# Reading an interface through mutation: a minibinder for a zinc-finger protein

The target is a transcription factor zinc-finger domain-containing protein from Vibrionaceae.

Target sequence: MKCPKCHSNFEQLHTALGDVERCTECKGLWLDAYEVEAMKPLADEIDCGDEAVGKAYNVVDRISCPVCPNNKLLRLVDPKQPHIWFESCPTCKGRFYDAGEFKDLATLDLSDFFKKFGLTERV

Starting minibinder: QSEFERAARPFLRNRFSRRTFDAFIRAMIEHFIRQGRIRSIDDLGLIVIRDDDDYVEVVVPDANGNPLDRVRVRR

Predicted structure:
Amino acid sequence: MKCPKCHSNFEQLHTALGDVERCTECKGLWLDAYEVEAMKPLADEIDCGDEAVGKAYNVVDRISCPVCPNNKLLRLVDPKQPHIWFESCPTCKGRFYDAGEFKDLATLDLSDFFKKFGLTERV
Amino acid sequence: QSEFERAARPFLRNRFSRRTFDAFIRAMIEHFIRQGRIRSIDDLGLIVIRDDDDYVEVVVPDANGNPLDRVRVRR
């Protein structure tokens, strides 16, 4: 299975709560839809990539599902955290997060309140 | 064409970025609340962004997946 953004191999991460795919180069994450909430407590363990690299890959769009042939991923945004965009397959529902974005998703509940007041995230 | 589409069109055509998208989403939520279409942000589902060579399309569903609005603007 190849990373949909940089085309490097995925490595399988074996965690106490299940398995997650991580790109060996850009460190982007591929999760099954059912795993997203379960894996949030392990975000610091599985999302180890450089946030600057992850942000550089944010501009790469129109990417293909690494599991489903000929499927394009949809770009999705949770309106509660609109600064975090992710890609998801409309068929298998797998989700791709660039390096650093899953950790942000898992740890920013209080930061979302601060963003409501117009504060920027820490650089 | 909806009020949402009219307000969104110049924004989506010219300056599509994650930071400016946050401001757009906040304005959209306030607009839907003023219209009585939703009570809060919790009544929205995941927003779909389709970015093709010719168009940008944003689909805004309710929490059940039914479309509340759709904006499609030419690049």

All structures and outcomes below are computed predictions, plausible but not confirmed by measurement.

## 1. I25M+I47V

Binder Ile25, in helix 2, rests against target Pro82. Binder Ile47, in strand 1, forms a backbone hydrogen bond with target Val77 and touches target Pro79.

The calculation strongly disfavors this mutant. It cannot be placed reliably on the target, so there are no new contacts to interpret. The shorter valine may cover Pro79 less well, but either mutation could be responsible. The starting design is retained.

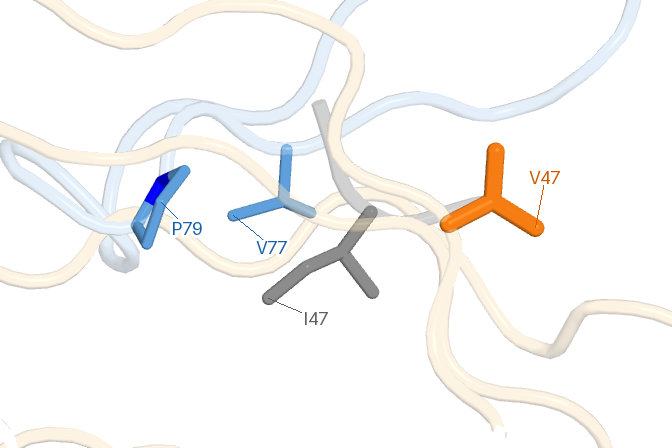
I47V overlaid on the earlier pose near target Val77 and Pro79, with the old side chain gray, the new one orange and target residues blue. Throughout, dashed lines are the polar contacts of just the one model drawn; the text goes by what most predictions agree on, which may be fewer bonds.

## 2. P67V

Pro67 lies in a binder loop and has no lasting contact with the target.

The mutant is predicted to bind more tightly and becomes the best design so far. Val67 makes no stable contact either. Elsewhere, binder Leu46 gains contact with target Leu76, while binder Arg18 loses its hydrogen bond to target Asn58. Removing proline's ring may relax the backbone, but the contacts do not clearly explain the gain.

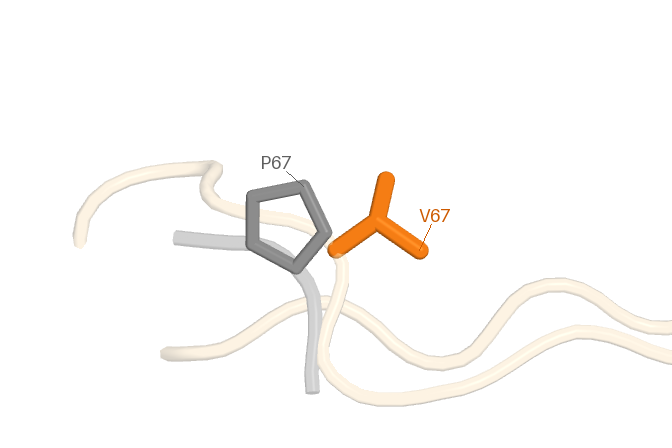
P67V, with no target residue near enough to be drawn.

## 3. I47E+R50G

Both mutations fall in binder strand 1. Ile47 pairs with target Val77 and lies against Pro79, while Arg50 sits near another positive charge, target Arg62.

A much weaker binder is expected, and the pair is discarded. No dependable bound arrangement emerges. Glutamate would put a charge against a nonpolar ring, and glycine tends to destabilize strands, so either change could outweigh any relief of charge repulsion.

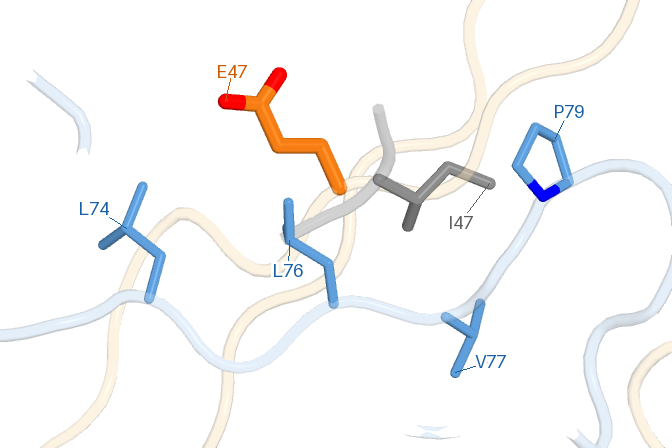
I47E with target Leu74, Leu76, Val77 and Pro79.

## 4. A23T

Ala23 belongs to binder helix 2 and does not consistently touch the target.

Predicted binding is essentially unchanged, so alanine stays. Threonine also finds no regular partner, which suggests that its added hydroxyl and methyl groups lie outside the working interface.

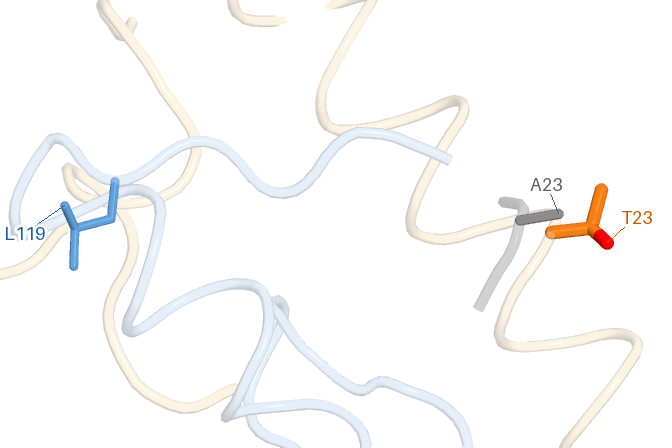
A23T and target Leu119.

## 5. R26S

Further along binder helix 2, Arg26 leans on target Pro82.

The calculation has no real preference, and the mutation is not kept. Serine loses that contact, while binder Arg18 no longer touches target Asn58 or sits near the like charge of target Arg75. The contact between Arg26 and the proline appears dispensable.

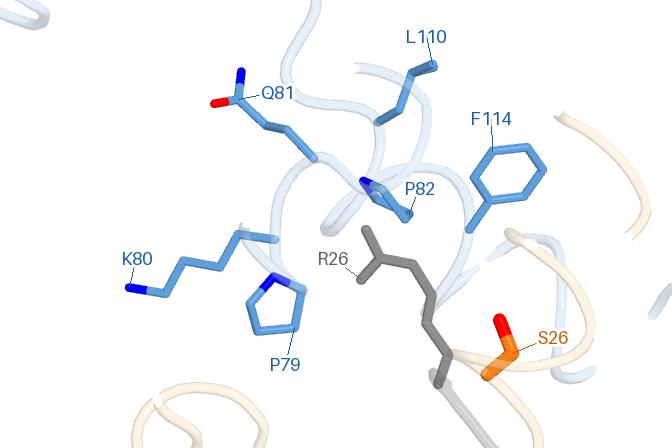
R26S with nearby target residues, including Pro79, Lys80, Gln81 and Pro82.

## 6. F16H

Phe16, in a binder loop, sets its aromatic ring against target Trp85.

This mutant is favored by the calculation and joins P67V in the best design so far. The binder shifts on the target, and His16 now touches target Val59 and hydrogen-bonds to target Asp61. Binder Arg15 gains a salt bridge to the same aspartate. Binder Arg18 trades its packing against target Asn58 and its salt bridge to Glu101 for hydrogen bonds to Asn58 and the His83 backbone, and moves away from target Arg75.

Histidine keeps a flat ring but adds hydrogen-bonding nitrogens, which probably suit this polar patch. The gain may belong to the whole rearranged network.

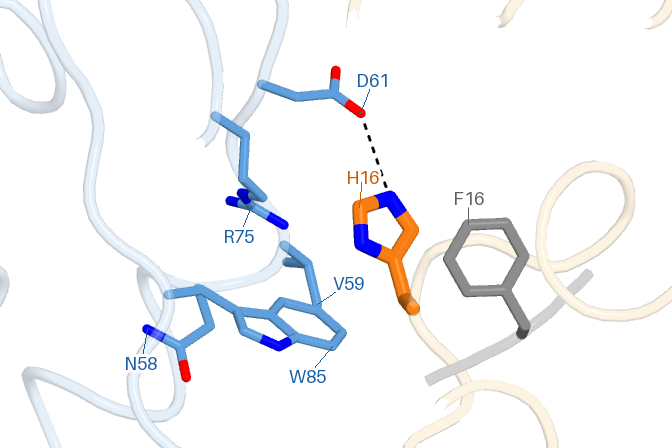
F16H, with the old binder overlaid on the new pose, among target Asn58, Val59, Asp61, Arg75 and Trp85.

## 7. R50K+D52A

Binder Arg50 now lies against target Leu74, and Asp52, in the loop after strand 1, only grazes target Arg62.

The mutant is expected to bind about as well and is not carried forward. Lys50 preserves the leucine contact, and Ala52 remains at the fringe of Arg62. Lysine's long hydrocarbon stem can presumably stand in for arginine's.

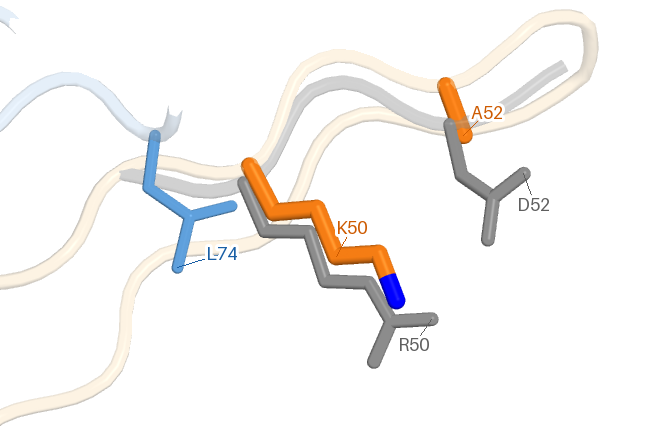
R50K+D52A shown with target Leu74.

## 8. R15D

This mutation reverses the charge of binder Arg15, the loop residue that forms a salt bridge with target Asp61.

Weaker binding is predicted, so arginine remains. Asp15 has no stable partner, and the binder shifts. Among other changes, its Arg18 lets go of the target His83 backbone and returns to Glu101. An acid facing Asp61 would replace attraction with repulsion, which likely unsettles the neighboring contacts.

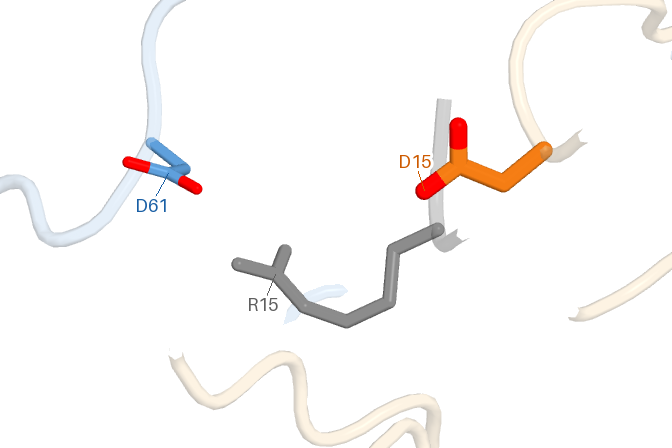
R15D and target Asp61.

## 9. I49Q+D52Q

Ile49, in binder strand 1, both packs against target Arg75 and shares a backbone hydrogen bond with it. Binder Asp52 just brushes target Arg62.

The pair is heavily disfavored and is dropped. Yet Gln49 keeps both interactions and also reaches target Trp85, while Gln52 stays marginal. Binder Arg18 loses its contact with Trp85, although other contacts appear. Partly burying a polar amide at position 49 is a plausible cost, but the two mutations are not tested separately.

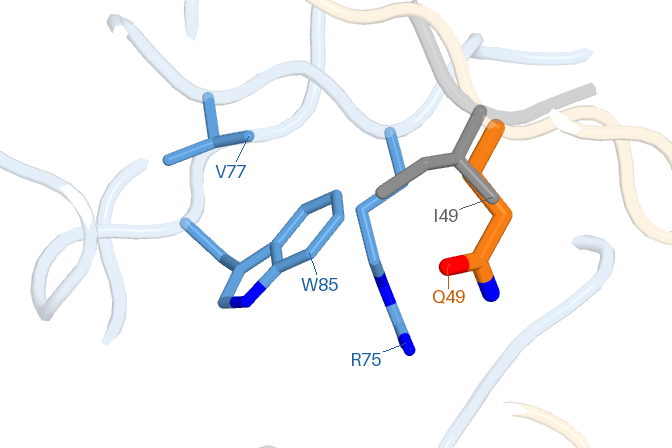
I49Q beside target Arg75, Val77 and Trp85.

## 10. V48A

From binder strand 1, Val48 contacts target Leu74 and Leu76.

Little changes in predicted binding, and valine is retained. Alanine only skims target Arg75 and Leu76. The lost packing seems to contribute little, a reminder that a visible hydrophobic contact need not be an important one.

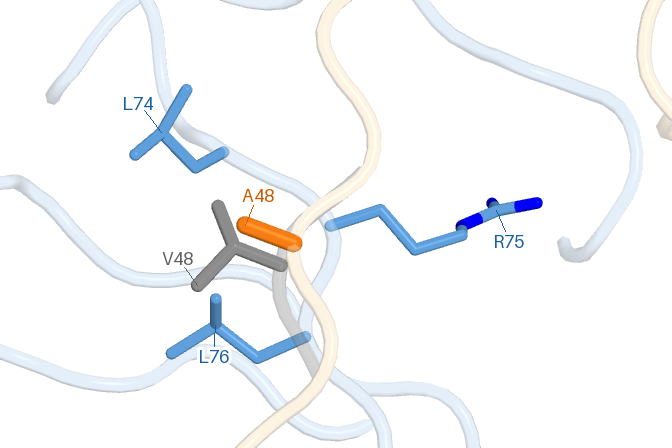
V48A opposite target Leu74, Arg75 and Leu76.

## 11. R18L

Arg18, in binder helix 2, hydrogen-bonds to target Asn58 and the His83 backbone while lying against Trp85.

The leucine mutant is expected to be a weaker binder and is set aside. It keeps the tryptophan contact but cannot make either side-chain hydrogen bond. A salt bridge gained between binder Asp42 and target Lys80 does not make up the difference. This site apparently rewards arginine's polar tip as well as its packing surface.

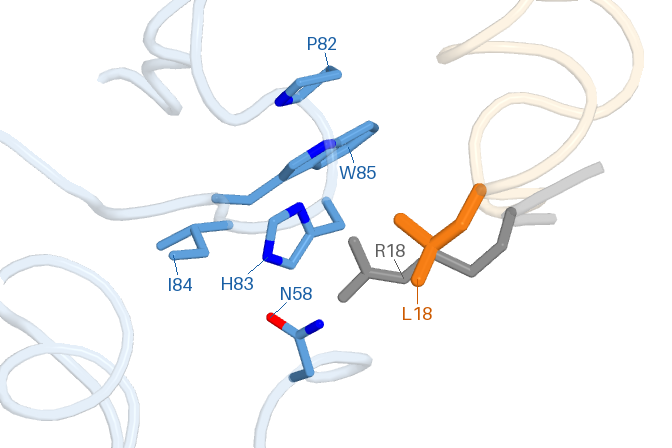
R18L among target Asn58, Pro82, His83, Ile84 and Trp85.

## 12. D42N

In the best design so far, the loop residue Asp42 makes only glancing contact with target Lys80.

Removing its charge is neither favored nor disfavored, and aspartate stays. Asn42 meets the lysine just as lightly. Their charge pairing comes and goes between designs, so it is probably a minor part of the interface.

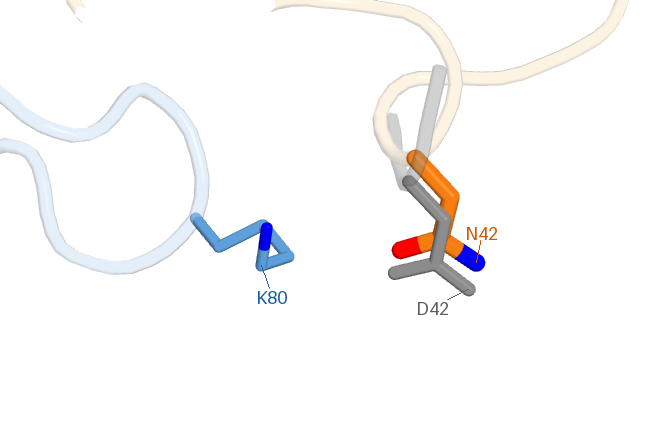
D42N next to target Lys80.

## 13. I25L+V59T

Binder Ile25 now touches target Phe117. The binder's own Val59, in strand 2, has no persistent target contact.

Tighter binding is predicted, and both mutations enter the best design so far. Leu25 settles against target Pro82, and Thr59 stays off the interface. Binder Phe21 and Ile41 lose their contacts with target Pro82 and Pro79, respectively. Leucine generally suits a helix better than isoleucine and may fit the proline well, but the credit cannot be assigned to either mutation alone.

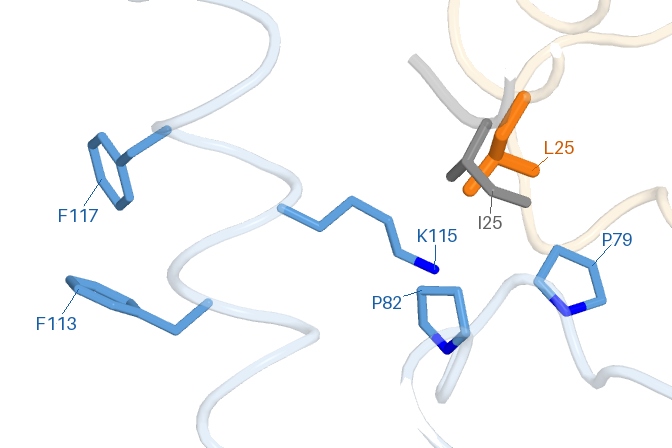
I25L with target Pro79, Pro82, Phe113, Lys115 and Phe117.

## 14. V48A

This mutation recurs in the updated binder, where Val48 still meets target Leu74 and Leu76.

Once again the calculation is indifferent, and valine stays. Ala48 scarcely reaches target Arg75 and Leu76, supporting the inference that the strand does not depend on bulk at this position.

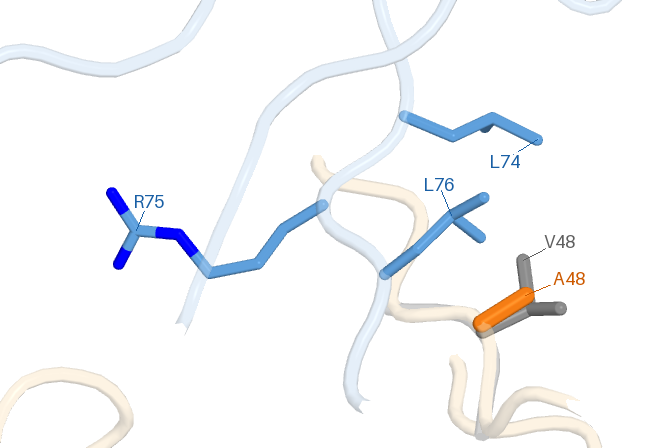
V48A alongside target Leu74, Arg75 and Leu76.

## 15. L25R

The binder's newly acquired Leu25 rests on target Pro82.

With arginine here, predicted affinity is about the same, so leucine is kept. Arg25 maintains the proline contact and adds a hydrogen bond to the target Pro79 backbone. Other contacts appear too, including a salt bridge from binder Asp53 to target Lys72. The cost of ordering and desolvating a flexible, charged side chain may cancel these additions.

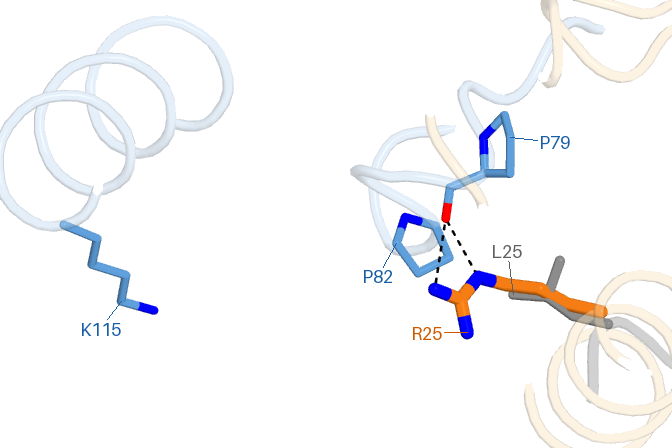
L25R near target Pro79, Pro82 and Lys115.

## 16. I47Y

Binder Ile47 pairs its backbone with target Val77 and sits against target Pro79.

This single mutation is predicted to make binding far weaker and is rejected. Tyr47 retains both interactions, and binder Ile41 even regains contact with Pro79, so the contacts do not explain the loss. Perhaps the site fits isoleucine's compact, branched shape and accommodates a large aromatic ring only with strain.

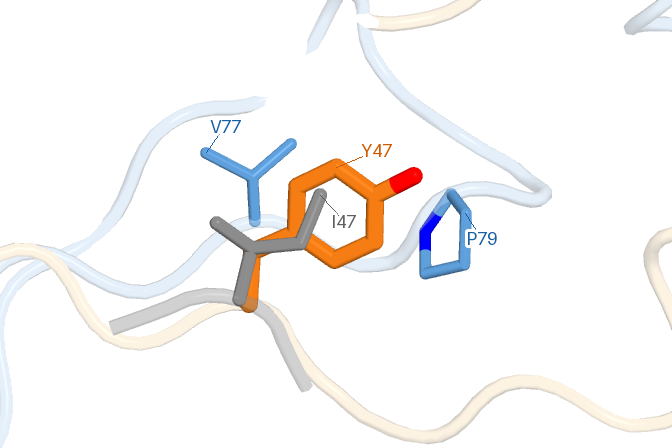
I47Y with target Val77 and Pro79.

## 17. R26K

At this stage, Arg26 in binder helix 2 only just reaches target Leu119.

Lysine is expected to give a comparable binder and is not adopted. It preserves the charge but has no regular target contact. As with serine earlier, there seems to be little here to lose.

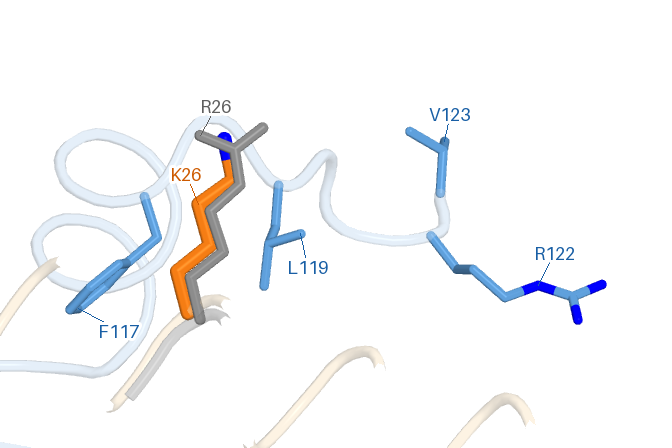
R26K with target Phe117, Leu119, Arg122 and Val123.

## 18. R15N+I47F

Binder Arg15 supplies the salt bridge to target Asp61, and binder Ile47 engages target Val77 and Pro79.

The mutant is strongly disfavored, and neither change is kept. Asn15 loses the bridge, while Phe47 preserves the backbone bond and proline contact. Binder His16, Arg50 and Asp51 also lose packing against the target. Both mutations may hurt, since one removes a charge pair and the other resembles I47Y, but their shares are unknown.

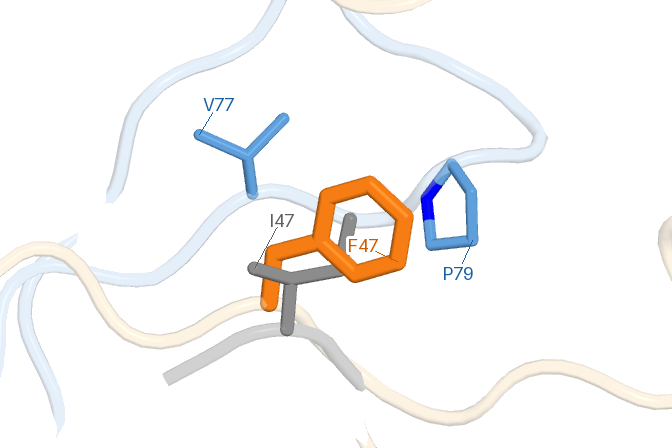
I47F beside target Val77 and Pro79.

## 19. R26E

Binder Arg26, in faint contact with target Leu119, now has its charge reversed.

The prediction hardly moves, and arginine is retained. Glu26 finds no lasting partner. With serine, lysine and glutamate all tolerated, neither size nor charge appears to matter much here.

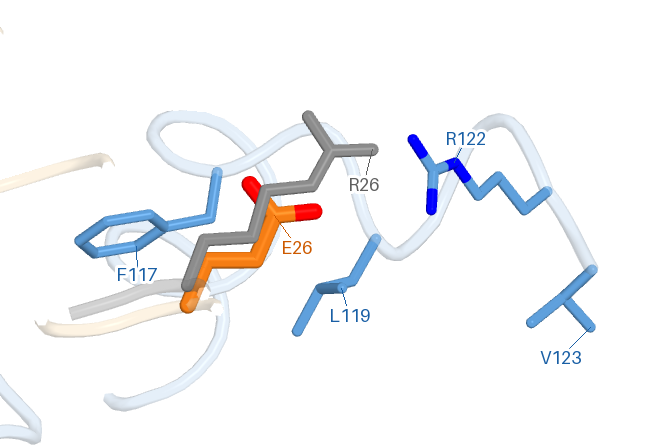
R26E shown with target Phe117, Leu119, Arg122 and Val123.

## What this target wants from a binder

The best design overall is mutant 13, which carries P67V+F16H+I25L+V59T. It is predicted to bind far more tightly than the starting design, through a confidently modelled interface.

Final sequence: QSEFERAARPFLRNRHSRRTFDAFLRAMIEHFIRQGRIRSIDDLGLIVIRDDDDYVEVTVPDANGNVLDRVRVRR

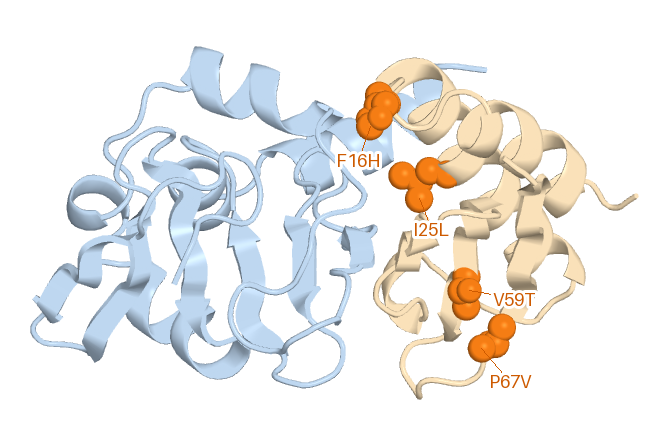
The final complex, with the target pale blue, the binder pale orange and side chains that differ from the start as orange spheres.

The predictions favor a binder strand whose positions 47 and 49 pair with the backbone of target Val77 and Arg75, with isoleucine at both. Tyrosine at 47 is strongly disfavored. So are mutants with valine, glutamate or phenylalanine there, or glutamine at 49, although each carries a second mutation.

They also favor a polar cluster on the binder: Arg15 and His16 facing target Asp61, and Arg18 hydrogen-bonding to target Asn58 and His83 while touching Trp85. An acid at 15 or a purely hydrophobic leucine at 18 is expected to weaken binding.

Binder Phe21 covers target Val77 and Trp85 in the model, though its importance is untested. Position 25 can meet target Pro82 with either leucine or arginine. Binder positions 23, 26, 42 and 48 tolerate the substitutions tried, while the predicted gain from P67V shows that a residue away from the interface can still matter.